# Side-chain changes in a minibinder against a PadR family regulator

A protein surface that mixes exposed aromatic rings, small polar groups and charges of both signs poses an awkward chemical problem. A binder has to cover the rings while replacing the water that it strips from the polar groups beside them. In this case the surface belonged to a bacterial PadR family transcriptional regulator, and the binder was a helical minibinder of 72 residues.

Target sequence: MPRLPMPPGTLAMLVLRVLHSGPLHGYAIAQRIRALSDSVLDAEEGSLYPTLQRMLLEGWVKAEAGVSETGRQVRFYTLTREGAKQLKREVAEYEQATAAIQAILRTA

Starting binder: LSAEEERRLARLFRRLFREGWEDHPGDPGAAWKQAYKRFKREIRGLDVTPQVLFEYALHTADRFPAEEAAAQ

Co-folded model of the target and the binder:
Amino acid sequence: MPRLPMPPGTLAMLVLRVLHSGPLHGYAIAQRIRALSDSVLDAEEGSLYPTLQRMLLEGWVKAEAGVSETGRQVRFYTLTREGAKQLKREVAEYEQATAAIQAILRTA
Amino acid sequence: LSAEEERRLARLFRRLFREGWEDHPGDPGAAWKQAYKRFKREIRGLDVTPQVLFEYALHTADRFPAEEAAAQ
């Protein structure tokens, strides 16, 4: 059972991050996010497809046909050069926002 | 899954995704969210792993625009 909903605006960043290590198909991306967050975060399947569609349109990822562990035809997503640049931008913005929030919480 | 069950699952998701498109014209993300939520509810109790279920839904969604164009 997931503990927390995905923080708003972070799913694309996390997808970019897990694809940095190599190509993954859609379900594998969700599994990887859950595994790396020790099951604290859940990339809900309902949000994953529209996020991947947007990332394809933006040119941050590309898709190639392949076969999954279940033997079914799936699309494998690969990080592009543009996606790697976007990942750096997304992480920097997230870290800045997080630091600002933490500063407020500490001065309470 | 038998071939007949797979065909039923494919028909079910296609119908649900079409309804999602009709309810959310021009917004395939919203259509997917609606369709997938209903799909999980409709297939509750079937012996299908979450990965296989997601792969069926995703495969159908990826082909949906081409299949709709061919039907017209």

All structures described here were computed models, and all binding outcomes were predictions drawn from them rather than measurements. Each trial made one change to the incumbent, the best binder up to that point.

## Trial 1: Y36K

The prediction was that Y36K, if made, would probably compromise binding. It replaced an aromatic ring on binder helix 2 with a flexible, positively charged chain. Neither design could be placed reliably on the target, so no contact explained the result. Tyr36 was kept.

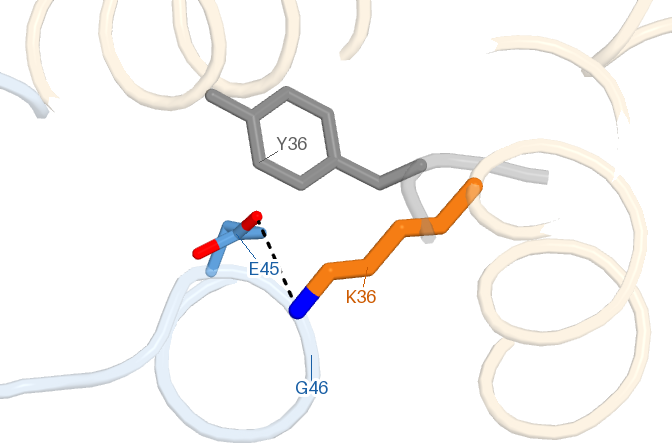
Y36K near target Glu45 and Gly46, with the old side chain in gray, the new one in orange and target residues in blue. Each close-up shows one of several predicted models, with close polar atoms joined by dashes; a bond that most other predictions lack is treated as absent in the text.

## Trial 2: L53R

Against the incumbent, L53R was predicted to give a better binder. With leucine at this helix 3 position, the binder's placement had been uncertain, whereas Arg53 formed a salt bridge with target Glu45. Pairing these opposite charges plausibly helped to settle the binder in one orientation. L53R was carried forward.

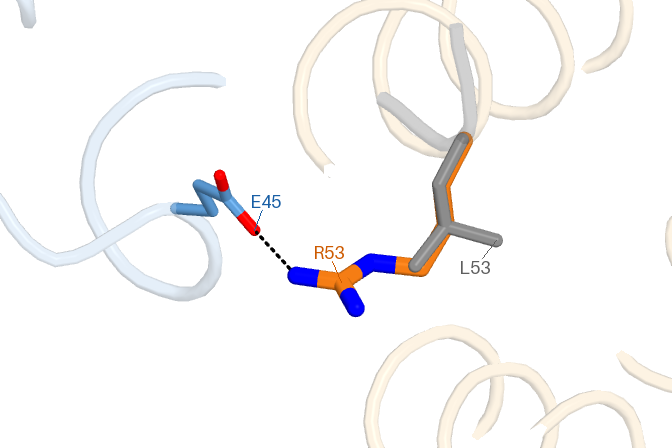
L53R beside target Glu45.

## Trial 3: R53N

In the R53N variant, predicted binding was far weaker than in the incumbent. Asparagine is short and neutral, so it could not reproduce the salt bridge to target Glu45, and the binder's placement became uncertain again. This supported an anchoring role for Arg53, which stayed.

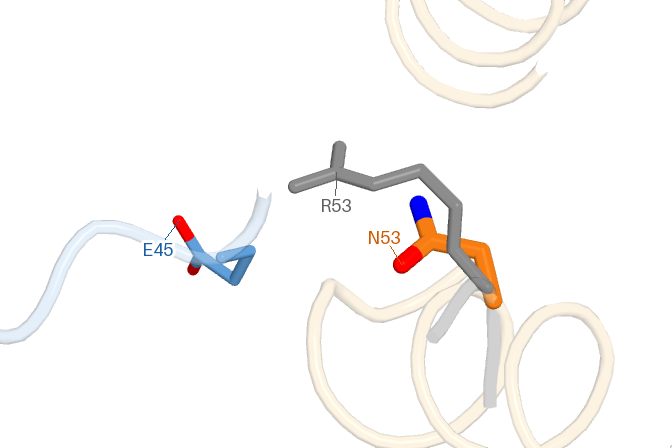
R53N beside target Glu45.

## Trial 4: D62T

As far as modelled binding went, D62T was detrimental. On binder helix 3, Asp62 both lay against target Arg75 and formed a salt bridge with it. Threonine preserved the touch without the charge, suggesting that the ion pair mattered. Asp62 was retained.

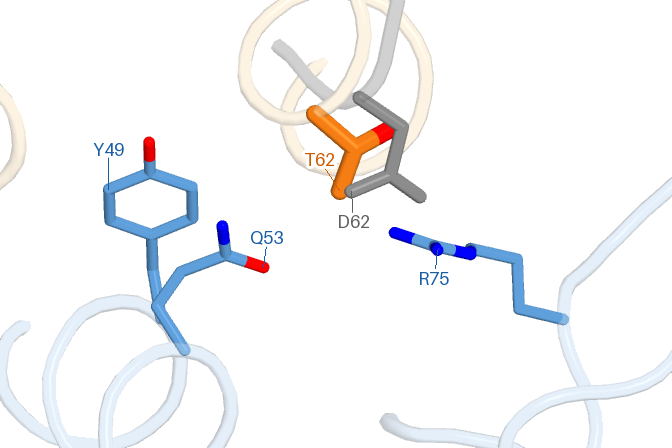
D62T with target Tyr49, Gln53 and Arg75.

## Trial 5: E55D

The predicted consequence of E55D was weakened binding. Glu55, on binder helix 3, hydrogen-bonded to target Ser68 and Thr70 and rested against target Val74. With aspartate, the model gave no dependable arrangement of the complex. Since the charge was unchanged, the shorter reach was the likely fault, and Glu55 stayed.

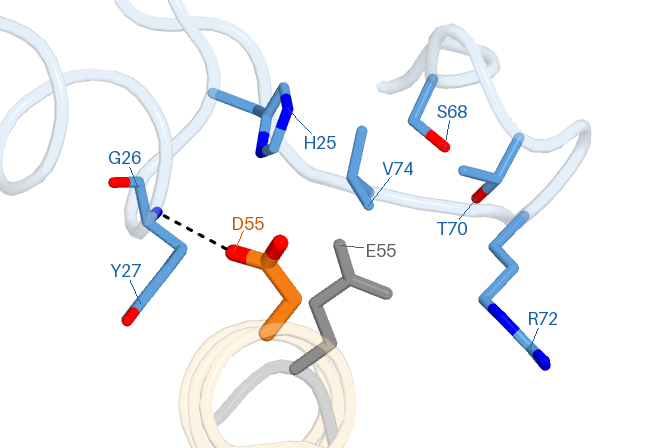
E55D among target residues including Ser68, Thr70 and Val74.

## Trial 6: A61L

Making A61L was expected to impair binding. Ala61, on binder helix 3, sat against target Tyr49, and so did its replacement. The contacts did not explain the loss, although a larger side chain may have crowded the ring. The change was dropped.

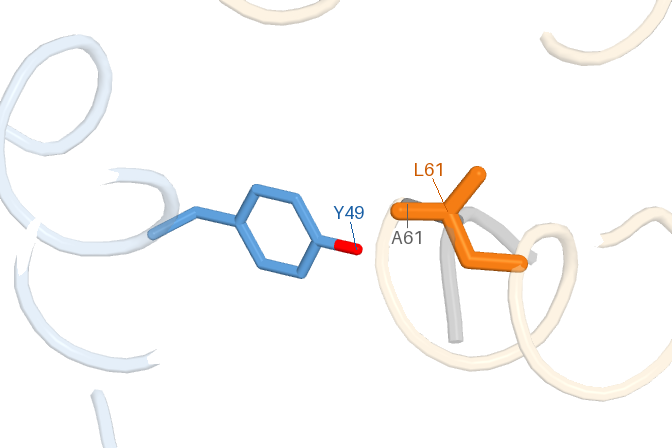
A61L beside target Tyr49.

## Trial 7: Q51E

Compared with the incumbent, Q51E was predicted to leave binding about the same. Gln51, on binder helix 3, touched target Tyr27 and Thr70 and hydrogen-bonded to target Glu69. Glutamate kept only the Tyr27 contact. Meanwhile binder Glu55 exchanged its hydrogen bonds to target Ser68 and Thr70 for others to target His25 and the backbone of Gly26 and Tyr27, which may have compensated. The incumbent stood.

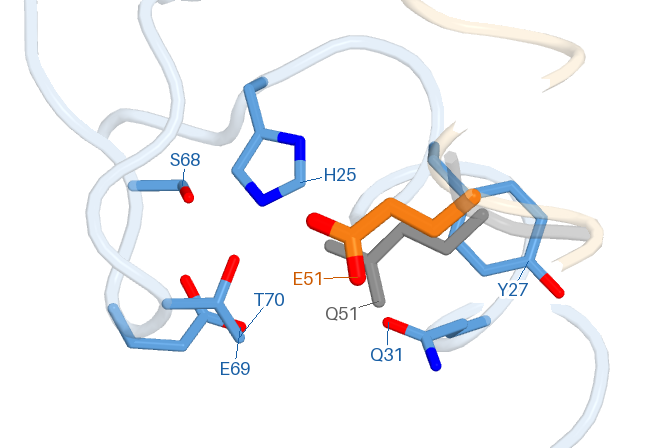
Q51E among target residues including Tyr27, Glu69 and Thr70.

## Trial 8: E55S

In the E55S variant, the computed association was weaker than in the incumbent. Serine lay against target Tyr27 and lacked the hydrogen bonds to target Ser68 and Thr70. Binder Gln51 and Val52 also lost touch with Thr70. New contacts elsewhere, including those of binder His59 with target Gln73, apparently did not make up for this looser hold on the target loop. Glu55 was kept.

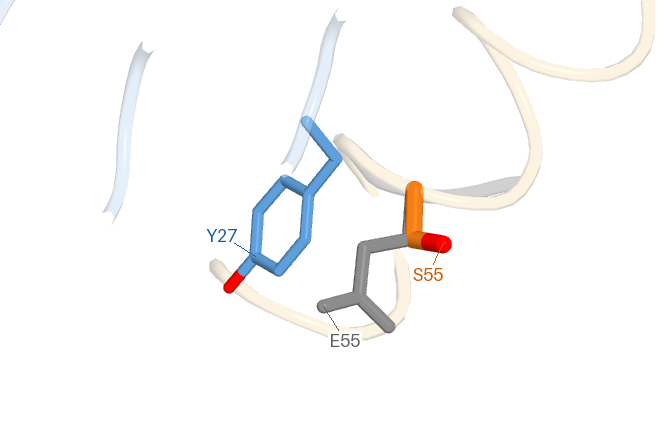
E55S near target Tyr27, with the old binder laid onto the new pose.

## Trial 9: H59E

For predicted binding, H59E was roughly neutral. His59, on binder helix 3, only grazed target Gln73. Glutamate formed a salt bridge with target Arg72, but that arginine lost its contact with binder Val52 and its hydrogen bond with binder Tyr56. The new interaction seemed merely to replace old ones, and the change was not adopted.

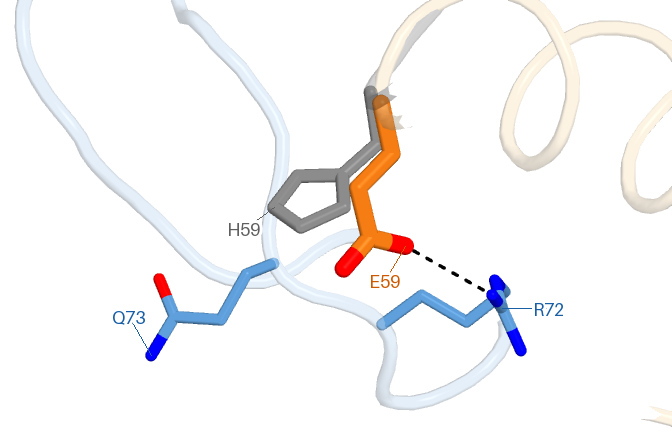
H59E with target Arg72 and Gln73.

## Trial 10: V52G

The modelled result of V52G was weakened binding. Val52, on binder helix 3, fitted against target Thr70 and Arg72, whereas glycine scarcely reached Arg72, which gained a contact with binder Glu55. Both the lost nonpolar surface and the poor helix-forming tendency of glycine could have contributed. Val52 remained.

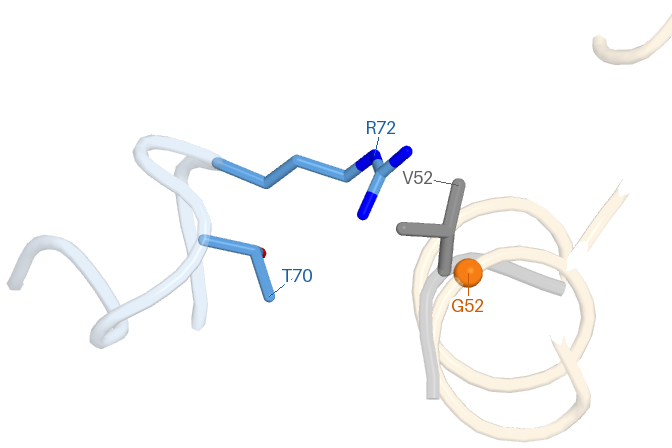
V52G with target Thr70 and Arg72.

## Trial 11: Q51Y

If Q51Y were made, the model suggested, binding would probably suffer. Tyrosine lay against target His25 and Tyr27 and gave up the glutamine's hydrogen bond to target Glu69. It bonded instead to target Ser68 and Thr70, while binder Glu55 left those partners for His25 and Tyr27. A similar shift had been tolerated in Q51E, so the bulky ring was a likelier cause. Gln51 stayed.

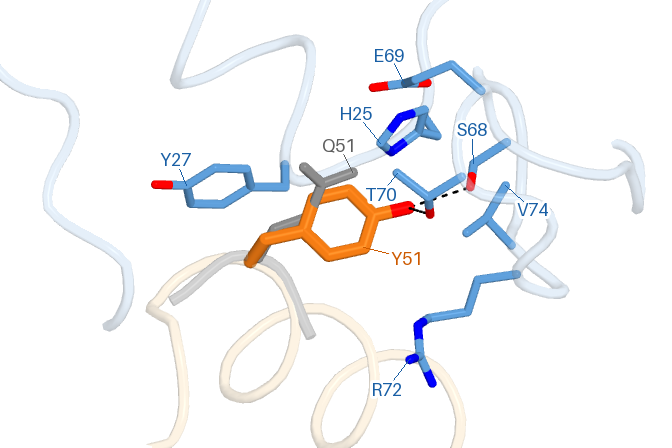
Q51Y among target residues including His25, Tyr27, Ser68 and Thr70.

## Trial 12: L58E

Against the incumbent, L58E was predicted to give a far better binder. Both side chains at this helix 3 position lay against target Tyr49. The difference appeared one turn along the helix, where binder Asp62 now touched that tyrosine and hydrogen-bonded to it through both side chain and backbone. The benefit may therefore have been indirect, with glutamate letting the helix seat more closely. L53R/L58E became the incumbent.

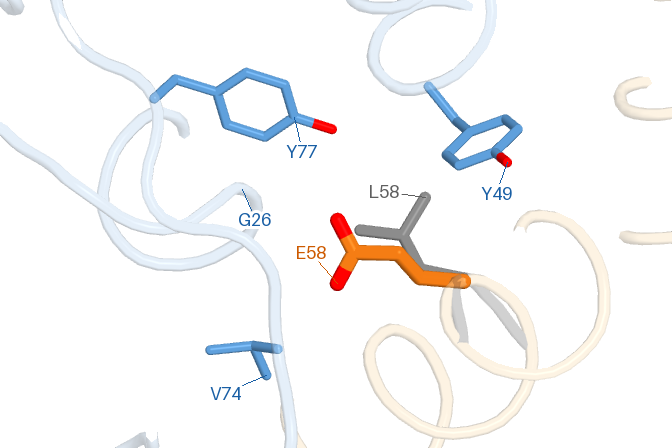
L58E with target Gly26, Tyr49, Val74 and Tyr77.

## Trial 13: Y36F

In the Y36F variant, predicted binding was far weaker than in the incumbent. Binder Tyr36 rested on target Glu45 and hydrogen-bonded to it. Phenylalanine touched target Glu45 and Gly46 but could not form that bond, and the backbone bond from binder Asp62 to target Tyr49 also disappeared. Because only the hydroxyl had been removed, its hydrogen bond appeared important. Tyr36 was retained.

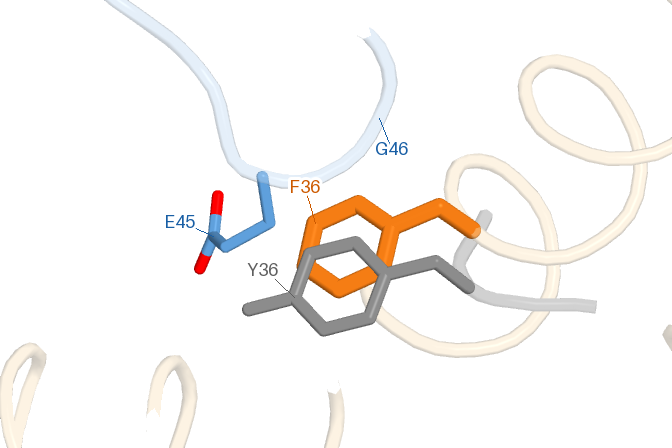
Y36F with target Glu45 and Gly46.

## Trial 14: Y36L

As far as computed binding went, Y36L was severely detrimental. Leucine likewise touched target Glu45 without a hydrogen bond. Binder Trp32 lost its bond to the backbone of that glutamate and its contact with target Tyr49, although binder Arg53 and Phe54 gained some packing. Nonpolar contact again seemed no substitute for the hydroxyl, and the change was dropped.

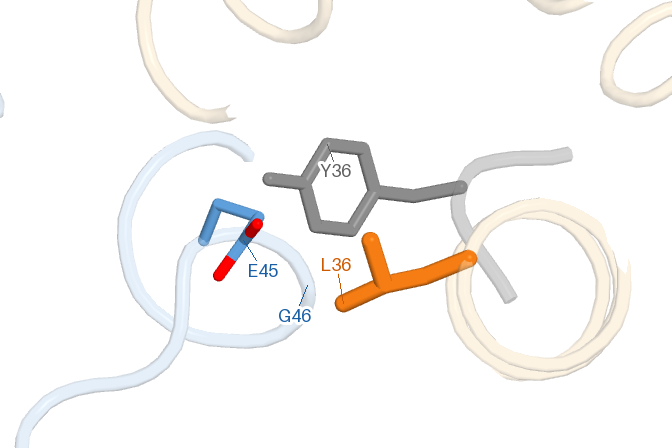
Y36L with target Glu45 and Gly46.

## Trial 15: Q51L

The expected consequence of Q51L was greatly weakened binding. Leucine touched target Tyr27, Glu69 and Thr70 but could not hydrogen-bond. Elsewhere, target Glu45 lost its salt bridge with binder Arg53 and its backbone bond with binder Trp32. Q51E had given up the Glu69 bond at no evident cost, so this position seemed to need a flexible polar side chain more than that particular bond. Gln51 was kept.

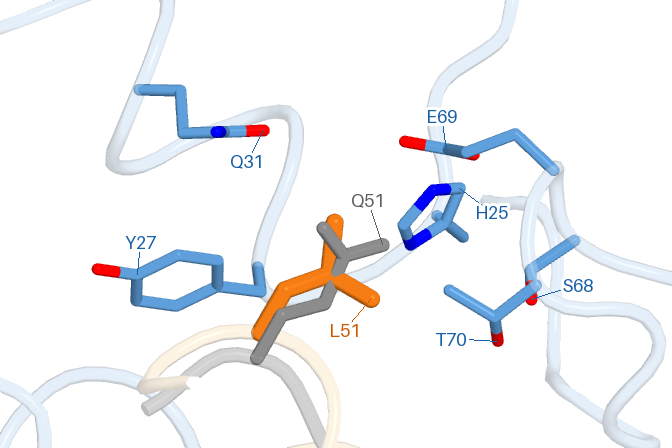
Q51L among target residues including Tyr27, Glu69 and Thr70.

## Trial 16: E55H

Making E55H was predicted to compromise binding severely. Histidine removed a negative charge from the vicinity of target Glu69, lay against target Arg72 and Val74, and bonded to the backbone of target Gln73. However, it lacked the hydrogen bonds to target Ser68 and Thr70, and binder Gln51 and Val52 lost their hold on the same loop. That network apparently outweighed any charge repulsion, and Glu55 stayed.

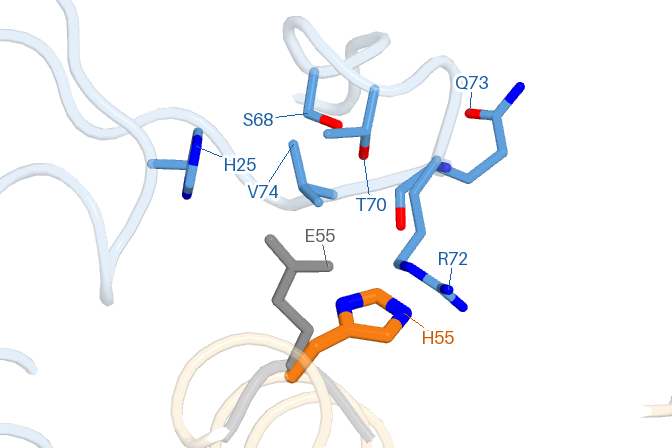
E55H among target residues including Ser68, Thr70, Arg72, Gln73 and Val74.

## Trial 17: P50V

Against the incumbent, P50V was predicted to give a far poorer binder. The binder's Pro50 met the ring of target Tyr27, while the valine variant could not be positioned with confidence. Proline restricts the backbone and often suits the first turn of a helix, so it may have shaped the start of helix 3 as well as providing contact. It was retained.

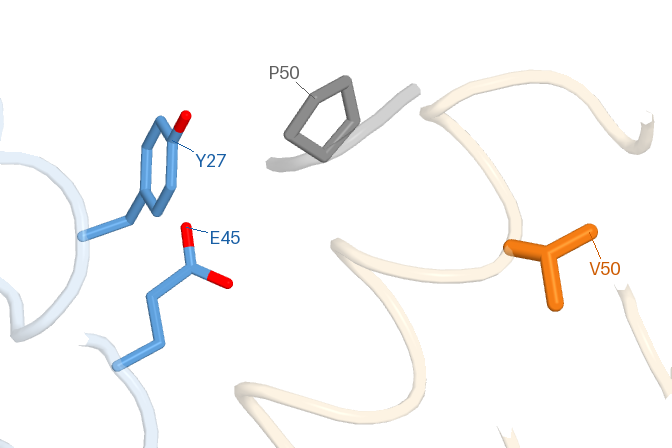
P50V with target Tyr27 and Glu45, the variant laid onto the earlier design's pose.

## Trial 18: A61I

In the A61I variant, modelled binding was far weaker than in the incumbent. Isoleucine still touched target Tyr49, but binder Asp62 lost its packing and backbone hydrogen bond with that residue. Together with A61L, this suggested that a large side chain hindered close approach to the ring. Ala61 remained.

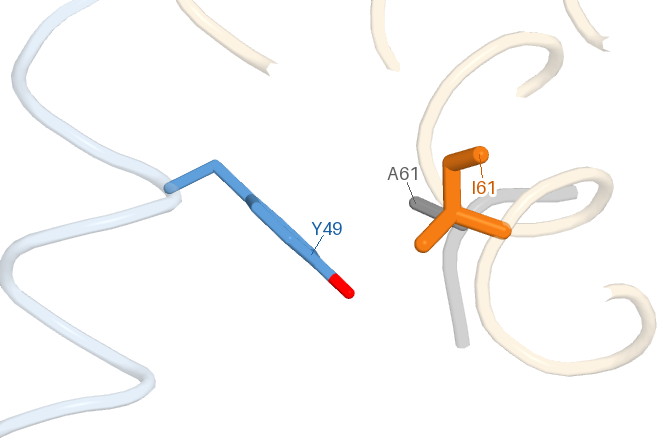
A61I beside target Tyr49.

## Trial 19: Y56I

For predicted binding, Y56I was beneficial. Tyr56, on binder helix 3, had lain against target Arg72, which isoleucine only brushed. Binder Asp62 also lost its packing against target Tyr49 while keeping its hydrogen bonds. These contacts did not explain the gain. Y56I was carried forward.

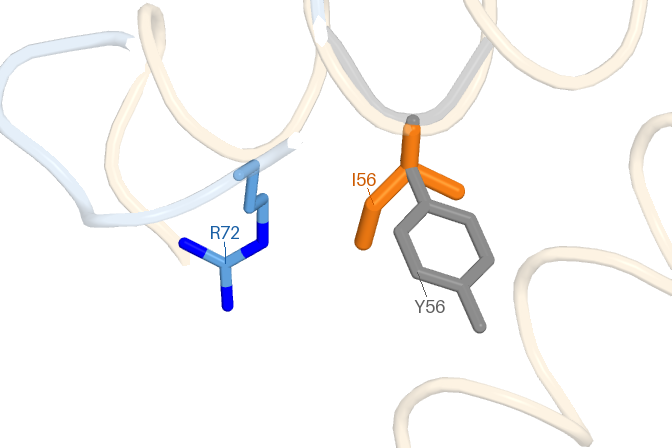
Y56I beside target Arg72.

## The L53R/Y56I/L58E design

The best design overall was L53R/Y56I/L58E. It was predicted to bind far better than the starting binder, and its interface was modelled with confidence.

Final binder: LSAEEERRLARLFRRLFREGWEDHPGDPGAAWKQAYKRFKREIRGLDVTPQVRFEIAEHTADRFPAEEAAAQ

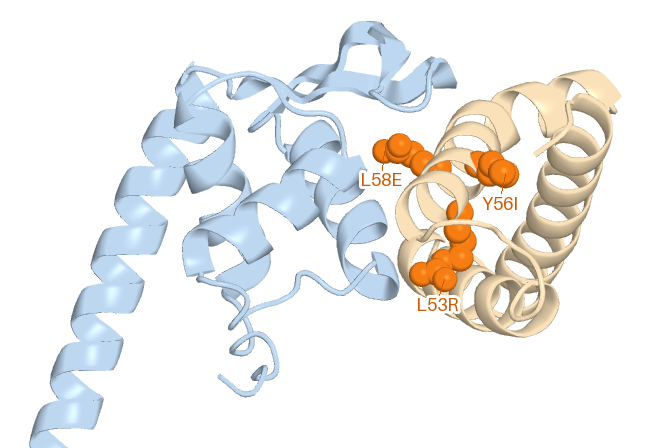
The whole final complex, with the target in pale blue, the binder in pale orange and the side chains that differ from the start as orange spheres.

## What the target wants from a binder

The predictions favored an interface carried by binder helix 3 with support from helix 2. Target Glu45 was best served by a long positive side chain, binder Arg53, and an aromatic hydroxyl, from binder Tyr36. The target loop around Thr70 suited the full reach of binder Glu55, the nonpolar surface of Val52, and glutamine or glutamate at position 51. Beside target Tyr27, binder Pro50 was preferred to valine.

Around target Tyr49 and Arg75, the models favored a small binder Ala61 flanked by acidic Glu58 and Asp62. Isoleucine outranked tyrosine at binder position 56 for reasons that remained unclear. Binder Glu6, Trp32 and Phe54 also met the target but were never varied.

The predictions argued against shortening or neutralizing the charged anchors, removing the hydroxyl at binder position 36, adding bulk at 61, or placing leucine or tyrosine at 51. They also gave little reward to a new contact that displaced existing ones.